The target is a YlxR domain-containing protein from Calidithermus: MKPKHVPERMCVACRRRRPKRELLRIVLTSEGPVIDPTGKKPGRGAYVCPDEAECWAEKKLRRFAGAKAATLSQALFTLLGPAVSEKPSS

The starting binder is a nanobody, numbered sequentially along its chain: DVQLVESGGGLVQAGGSLGLSCAASGTISIVFNMGWYRQAPGKQREMVATSNILGITNYADSAKGRFTISRDNAKNTVYLQMNSLKPEDTAVYYCNYLKVPSIERIPNYWGQGTQVTVSS

The predicted pose of the binder on its target:
Amino acid sequence: MKPKHVPERMCVACRRRRPKRELLRIVLTSEGPVIDPTGKKPGRGAYVCPDEAECWAEKKLRRFAGAKAATLSQALFTLLGPAVSEKPSS
Amino acid sequence: DVQLVESGGGLVQAGGSLGLSCAASGTISIVFNMGWYRQAPGKQREMVATSNILGITNYADSAKGRFTISRDNAKNTVYLQMNSLKPEDTAVYYCNYLKVPSIERIPNYWGQGTQVTVSS
Repeated sequence: MKPKHVPERMCVACRRRRPKRELLRIVLTSEGPVIDPTGKKPGRGAYVCPDEAECWAEKKLRRFAGAKAATLSQALFTLLGPAVSEKPSS
Repeated sequence: DVQLVESGGGLVQAGGSLGLSCAASGTISIVFNMGWYRQAPGKQREMVATSNILGITNYADSAKGRFTISRDNAKNTVYLQMNSLKPEDTAVYYCNYLKVPSIERIPNYWGQGTQVTVSS
């Protein structure tokens, strides 16, 4: 039985290789980084661990996102962090 | 513009079950988070359950084991199955959609709410 090929990508924050399907894709656009959860957005992408909050830290994202690292970090915590920690407006 | 329409609310006796649904209409893009929140009179709106496009779900402690969130990404529809209902579950239930973000702005949409009343 031949081994199954599993595409891997490297997380831009922690530099670990993981199966591509376990990572969240981020695309750099002219307006800055955009989170691409389906992987269908055109352009060059990078990948981040969606299950490791350490990987969403601004300092870990700086080489990839530059001046947008703080904003990207906040977006990742908003989308991937605990949903109960933020109250909706009433 | 996106409009969210909740349905499935109503009056039910304690111990009963109720299924809620929320469908989006209007200009639809990929929705990252879908969720259910509730607000009882005089109280703050609280999270009940969320489901993201990556398959991660979260439940409030009060909902664990009794409520089940599910989503249909093709229809941009989220469901909440509520079992073993208690009078303390009485509230207006709101659905919430969070669209694929621009990192400068993450669009956030709320429905108008559906009343759930659980009688003892």

All complexes described here are computer models, and the binding outcomes drawn from them are predicted rather than measured.

## Variant 1

Does swapping the nanobody's Ile53 to Leu and Leu98 to Gln leave the target bound more firmly than the starting design does?

Result: No, less firmly, by prediction. These positions lie in the binding loops CDR2 and CDR3, respectively. Neither design can be placed reliably on the target, so contacts cannot explain the drop. The start remains the running best.

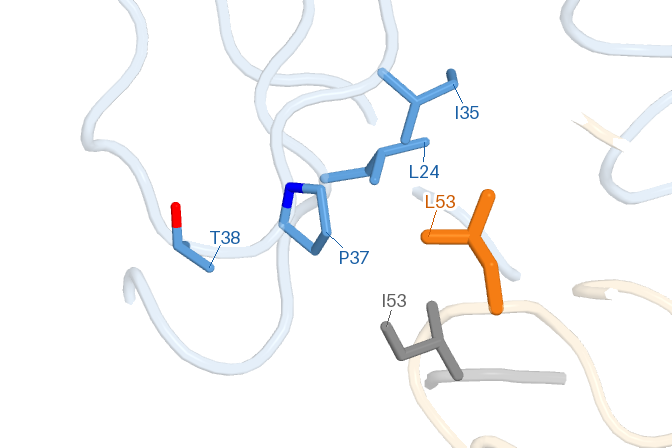
Ile53 to Leu, with the old side chain gray, the new one orange, and target Leu24, Ile35, Pro37 and Thr38 blue. In every panel, a dashed line is a polar contact in that particular model; the text follows the consensus of the predictions, so the two can differ.

## Variant 2

Can a variant with Thr50 to Phe and Ile53 to Arg out-bind the running best?

Result: No, it is predicted to fall short. CDR2 gains an aromatic ring and a positive charge, but the binding arrangement stays uncertain and neither swap can be singled out.

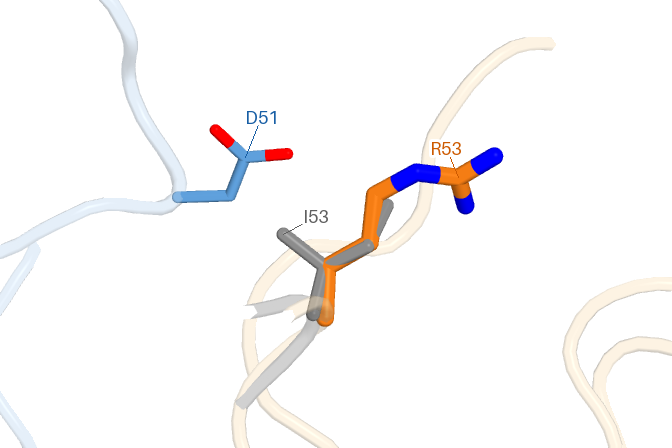
Ile53 to Arg near target Asp51, with the old binder overlaid on the new pose.

## Variant 3

Do Leu54 to Glu and Ile103 to Thr favor or disfavor binding?

Result: They disfavor predicted binding. A hydrophobic side chain becomes charged in CDR2, and another becomes polar in CDR3. With no trustworthy complex, the cause remains open.

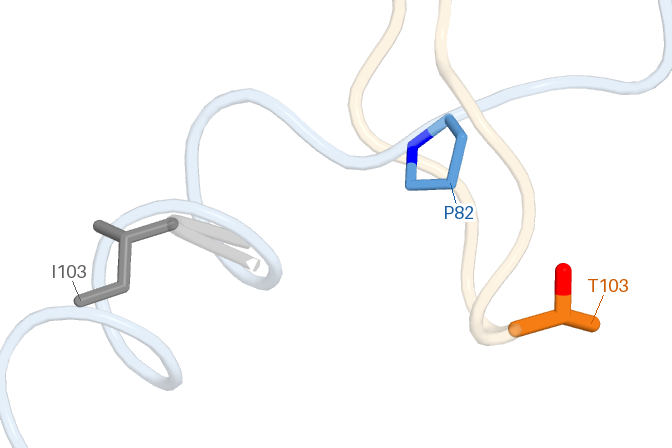
Ile103 to Thr near target Pro82, with the old binder overlaid on the new pose.

## Variant 4

Does Ile106 to Val give a firmer hold on the target than the running best has?

Result: No, the modeled hold is weaker. This CDR3 side chain loses just one carbon, and there are no dependable contacts to show why that matters.

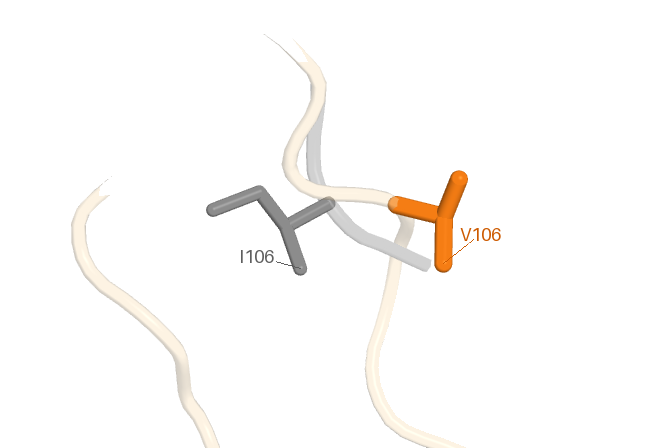
Ile106 to Val, with the old binder overlaid on the new pose and no target residue nearby.

## Variant 5

Can Ile53 to Val with Glu104 to Asn beat the running best?

Result: No, its computed binding falls short. The swaps shorten a CDR2 side chain and remove a negative charge from CDR3. Placement on the target is again too uncertain to interpret.

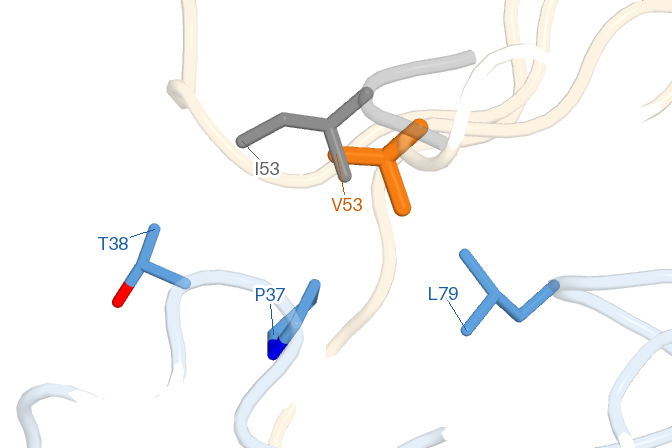
Ile53 to Val beside target Pro37, Thr38 and Leu79.

## Variant 6

Is binding favored or disfavored by Asn52 to Ile and Asn58 to Lys, both in CDR2?

Result: Predicted binding is strongly favored, and the nanobody now takes a well-defined position. Ile52 rests against target Leu80, while Lys58 has no consistent partner. Replacing a polar amide with a hydrocarbon plausibly suits that leucine, though the swaps are not tested separately. Both carry forward into the new running best.

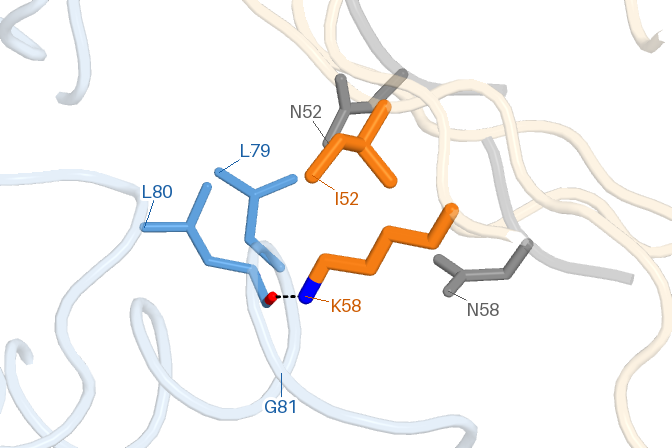
Asn52 to Ile and Asn58 to Lys, with target Leu79, Leu80 and Gly81.

## Variant 7

Does Leu98 to Tyr leave the target bound more firmly than the running best does?

Result: No, far less firmly in the model. Leu98 in CDR3 lies against target Thr78, and tyrosine reaches target Leu79 as well. The added contact does not explain the loss; perhaps the larger, hydroxyl-bearing ring fits this helix poorly.

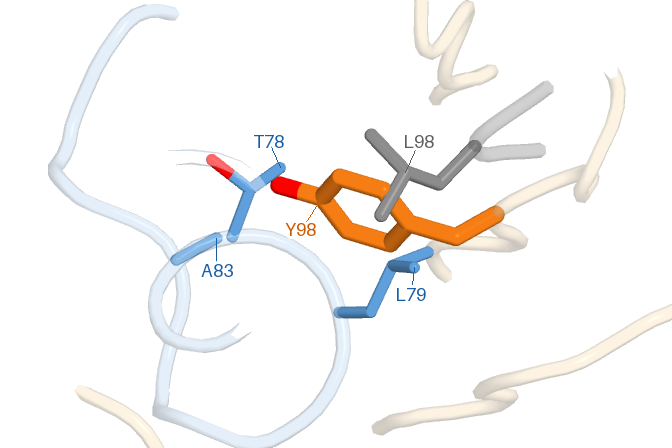
Leu98 to Tyr beside target Thr78, Leu79 and Ala83.

## Variant 8

Can a variant with Val31 to Tyr and Ile103 to Ser out-bind the running best?

Result: No, it is predicted to fall far short. Val31 in CDR1 meets target Pro37, and Ile103 nestles among target Pro33, Ile35, Thr71, Leu72 and Ala75. After the swaps, no reliable placement remains. Serine is probably too small and polar for that largely hydrophobic patch between strand and helix, but the bulky tyrosine may also contribute.

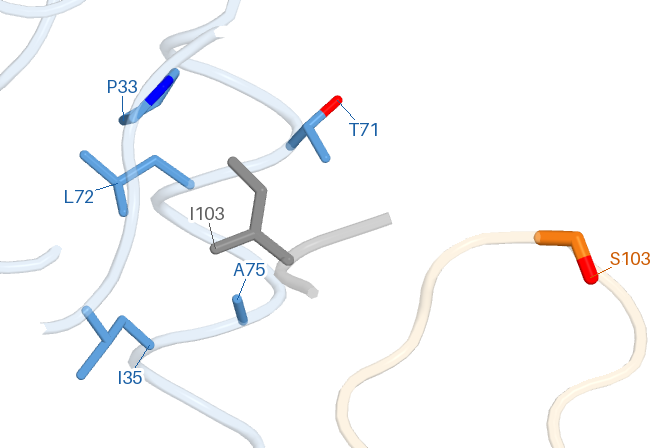
Ile103 to Ser, overlaid on the earlier pose, among target Pro33, Ile35, Thr71, Leu72 and Ala75.

## Variant 9

Does Ile30 to Asp favor or disfavor binding?

Result: Neither, as predicted binding is about the same. The nanobody shifts, but neither side chain at this CDR1 position keeps contact with the target, which may be why the charge is tolerated. The running best is unchanged.

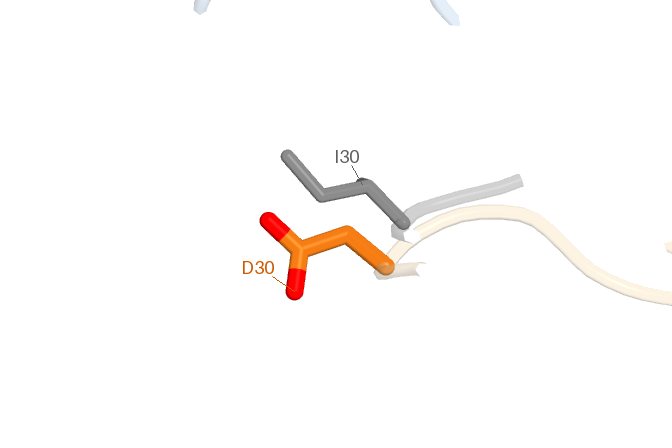
Ile30 to Asp, with no target residue close enough to draw.

## Variant 10

Is the target held more firmly after Asn33 to Ser and Ile103 to Trp?

Result: No, much less firmly, by prediction. In the running best, Asn33 in CDR1 hydrogen-bonds to the backbone of target Leu79 and Ile103 occupies its hydrophobic patch. The variant has no dependable placement. Serine may be too short for that bond, tryptophan too large for the patch, or both.

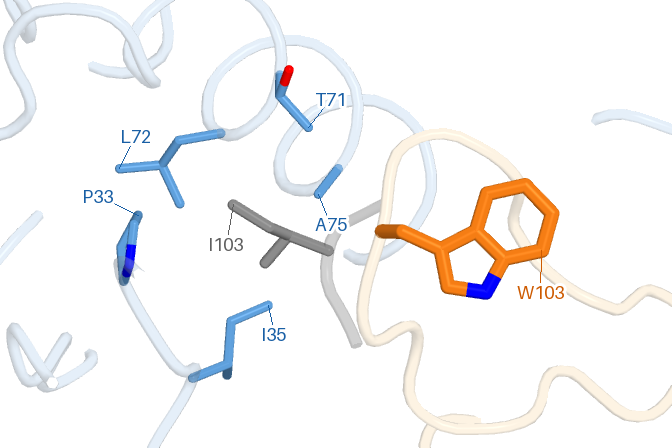
Ile103 to Trp, overlaid on the earlier pose, among target Pro33, Ile35, Thr71, Leu72 and Ala75.

## Variant 11

Can Ile30 to Asp paired with Asn108 to Leu out-bind the running best?

Result: Yes, in the model it can. Leu108 in CDR3 makes a hydrophobic contact with target Val84, where asparagine had no lasting partner. Position 30 still has none. Since Asp30 alone ties, the leucine is the likelier source of the gain. Both swaps join the running best.

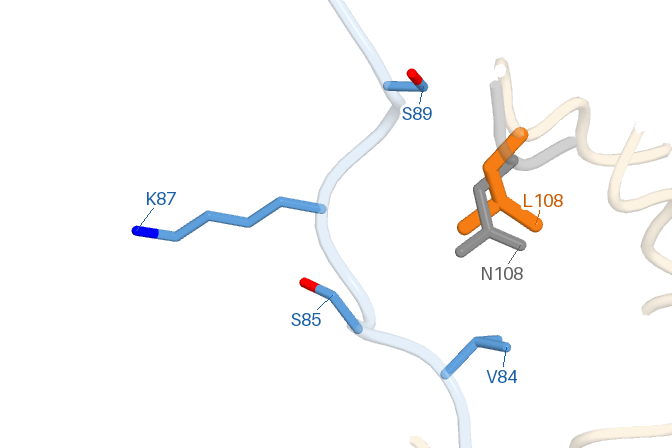
Asn108 to Leu beside target Val84, Ser85, Lys87 and Ser89.

## Variant 12

Do Val100 to Asn and Ile103 to Thr, both in CDR3, help or hinder binding?

Result: They greatly hinder predicted binding. Position 100 only grazes the target, at Ile35 and Leu79 before and Val34 and Ile35 after. Thr103 lets go of the patch that isoleucine occupied. The nanobody shifts, Glu104 loses its salt bridge to target Lys68, and Ile106 leaves target Ala75. This suggests that Ile103 anchors the loop, though Asn100 may share the blame.

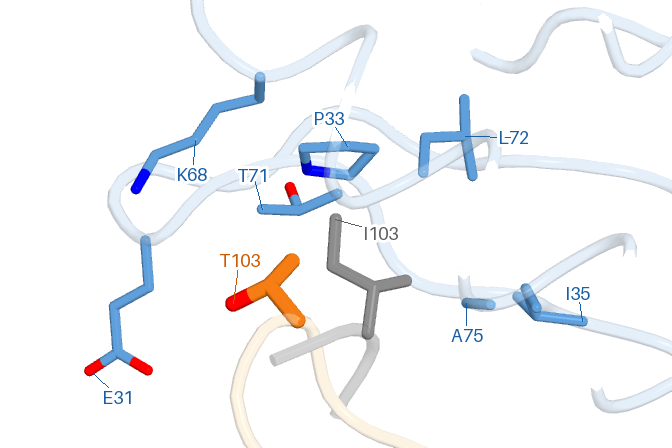
Ile103 to Thr, with target residues including Pro33, Ile35, Lys68, Thr71, Leu72 and Ala75.

## Variant 13

Does Ile52 to Phe leave the target bound more firmly than the running best does?

Result: Yes, more firmly, by prediction. Where isoleucine touched target Leu80, phenylalanine lies against target Pro82 and Ala83. Aromatic rings often sit well on proline, which may explain the gain. The nanobody shifts, and Lys58 trades a hydrogen bond it had acquired with the backbone of target Leu80 for contact with target Ala83. Phe52 carries forward.

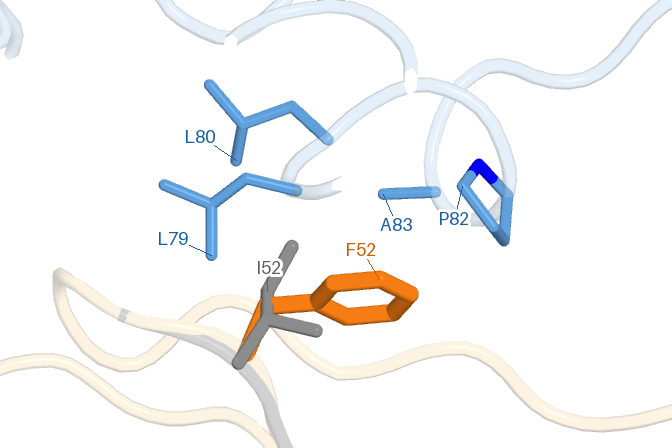
Ile52 to Phe beside target Leu79, Leu80, Pro82 and Ala83.

## Variant 14

Can Pro107 to Tyr with Leu108 to Asn surpass the running best?

Result: No, predicted binding roughly ties. Neither CDR3 position holds the target before or after, as Leu108 has by now lost its steady contact with target Val84. Elsewhere, Val31 gains contact with target Leu79 while Leu98 loses it, and Ile106 leaves target Ala75. Neither swap is kept.

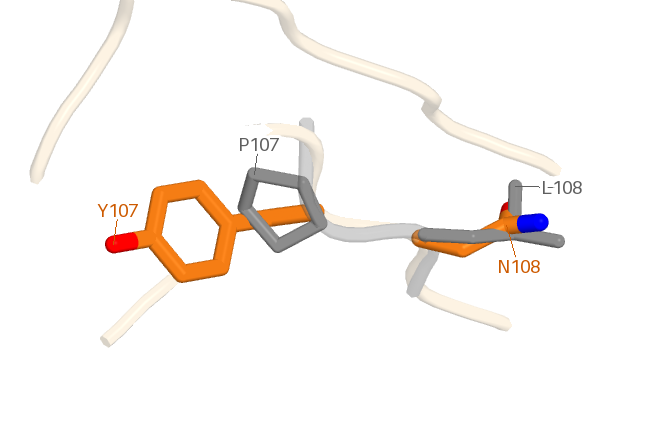
Pro107 to Tyr and Leu108 to Asn, with no target residue close enough to draw.

## Variant 15

Does Ser102 to Thr in CDR3 favor or disfavor binding?

Result: It strongly disfavors computed binding. Serine has no regular partner, and threonine merely brushes target Gln74. Yet Pro101 gains contact with target Ala75 and Thr78, while Ile56, Leu98 and Ile103 lose target Pro50, Leu79 and Pro33, respectively. The branched side chain may reshape the loop and disturb the wider interface.

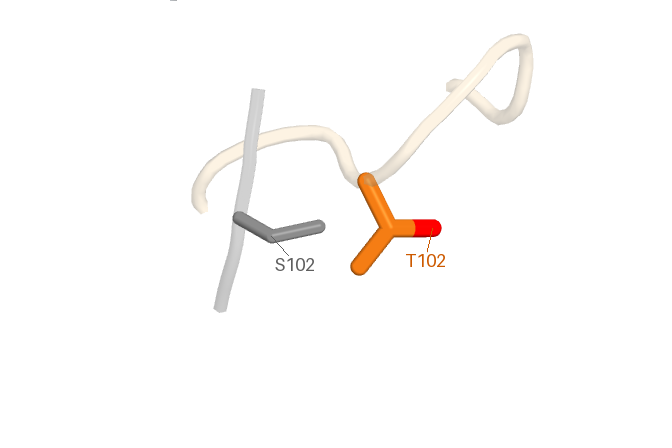
Ser102 to Thr, with the old binder overlaid on the new pose and no target residue nearby.

## Variant 16

Do Leu54 to Ile and Ile106 to Leu tighten the hold on the target?

Result: No, the predicted hold is far looser. Leu54 sits among target Leu24, Pro37 and Pro50, and Ile106 against target Ala75 and Thr78, whereas the variant cannot be placed with confidence. Both swaps preserve size and hydrophobicity, so branching appears to matter at one or both sites.

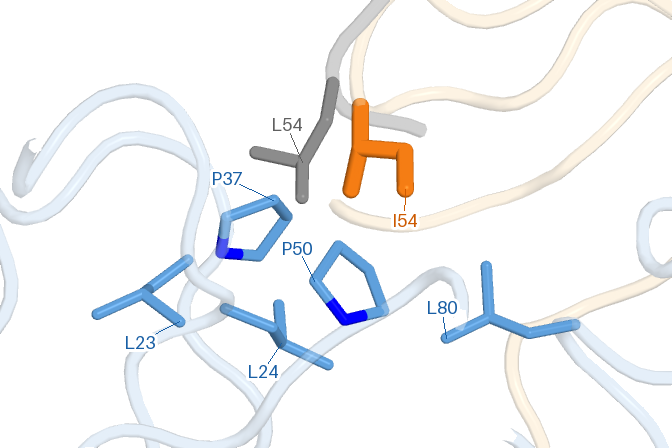
Leu54 to Ile, overlaid on the earlier pose, near target Leu23, Leu24, Pro37, Pro50 and Leu80.

## Variant 17

Can a variant with Ile56 to Leu and Ile103 to Pro out-bind the running best?

Result: No, it is expected to fall far short. Ile56 in CDR2 touches target Pro50 and Ile103 fills its patch, but the variant finds no clear seat. Proline could bend CDR3 and cover less of the patch, though its effect cannot be separated from that of Leu56.

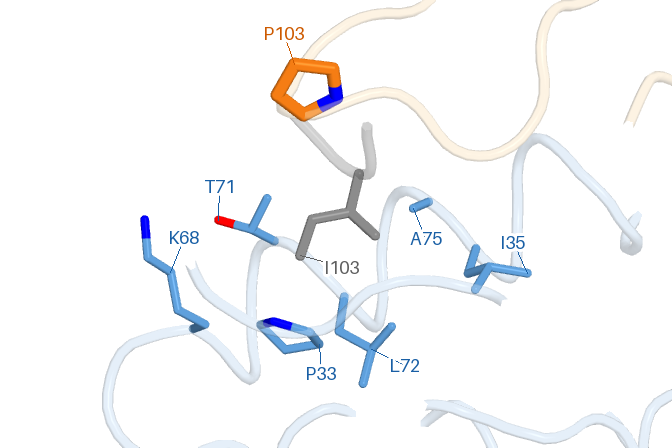
Ile103 to Pro, overlaid on the earlier pose, among target Pro33, Ile35, Lys68, Thr71, Leu72 and Ala75.

## Variant 18

Is binding favored or disfavored by Val31 to Ile and Asn33 to Ser, both in CDR1?

Result: Modeled binding is heavily disfavored. Val31 rests on target Ile35 and Pro37, and Asn33 bonds to the backbone of target Leu79. With the swaps, the arrangement becomes uncertain. Both variants containing Ser33 fare badly, hinting that the bond matters, but each carries another swap.

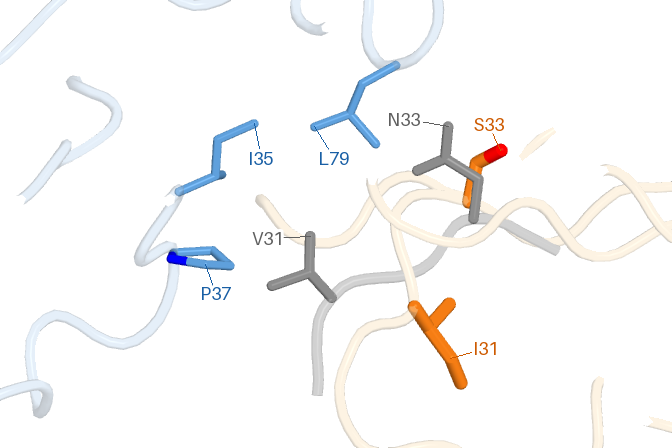
Val31 to Ile and Asn33 to Ser, overlaid on the earlier pose, near target Ile35, Pro37 and Leu79.

## Variant 19

Do Ile53 to Leu and Ile106 to Pro leave the target more firmly bound?

Result: No, far less firmly, by prediction. Ile53 is tucked among target Leu24, Pro37, Leu79 and Leu80, and Ile106 meets target Ala75 and Thr78. The variant yields no reliable complex. Altered branching at 53 or a constrained backbone at 106 could be responsible.

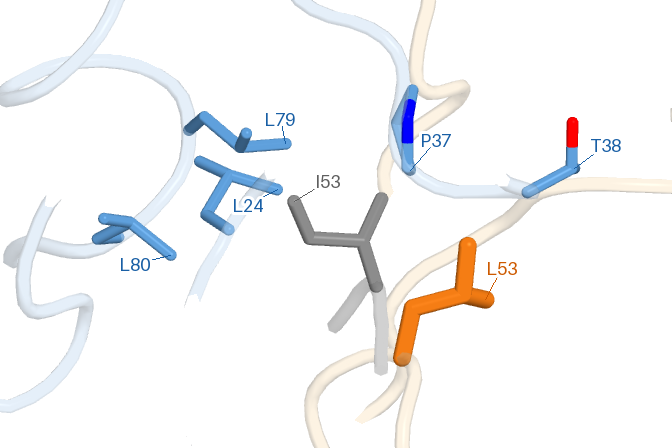
Ile53 to Leu beside target Leu24, Pro37, Thr38, Leu79 and Leu80.

## Which design comes out best?

Variant 13 is predicted to bind far better than the start. It carries Ile30 to Asp, Asn52 to Phe, Asn58 to Lys and Asn108 to Leu.

Its sequence is: DVQLVESGGGLVQAGGSLGLSCAASGTISDVFNMGWYRQAPGKQREMVATSFILGITKYADSAKGRFTISRDNAKNTVYLQMNSLKPEDTAVYYCNYLKVPSIERIPLYWGQGTQVTVSS

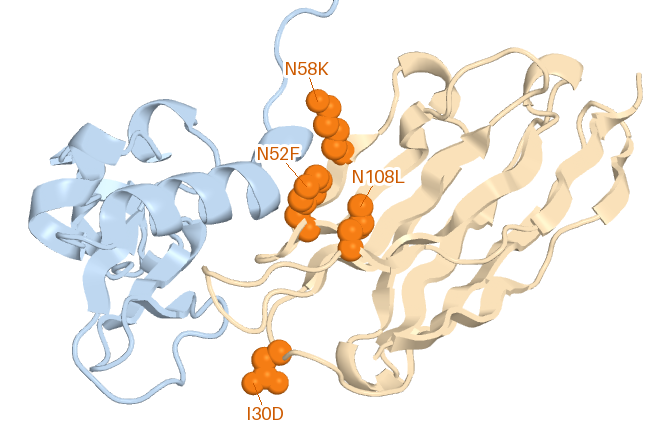
The final complex, with the target pale blue, the binder pale orange and side chains that differ from the start as orange spheres.

## What does this target want from a binder?

The predictions favor closely fitted hydrophobic side chains. In CDR2, that means an aromatic ring at 52 against target Pro82 and Ala83, with Ile53, Leu54 and Ile56 covering the surface around target Leu24, Pro37 and Pro50. In CDR3, Ile103 fills the patch between strand and helix, while Leu98 and Ile106 lie along that helix. Val31 in CDR1 covers target Ile35 and Pro37.

Polar contacts complete the final model, though their individual value is unproven. Asn33 and Lys58 hydrogen-bond to the target backbone at Leu79 and Pro82, respectively, and Asp30 and Glu104 form salt bridges with target Lys41 and Lys68.

The predictions argue against Tyr98, Thr102 and replacing Ile103, although every swap at 103 comes paired with another. Even conservative swaps at 31, 53, 54, 56 and 106 appear only in variants predicted to bind worse. Positions 30, 107 and 108 seem to leave more room for change.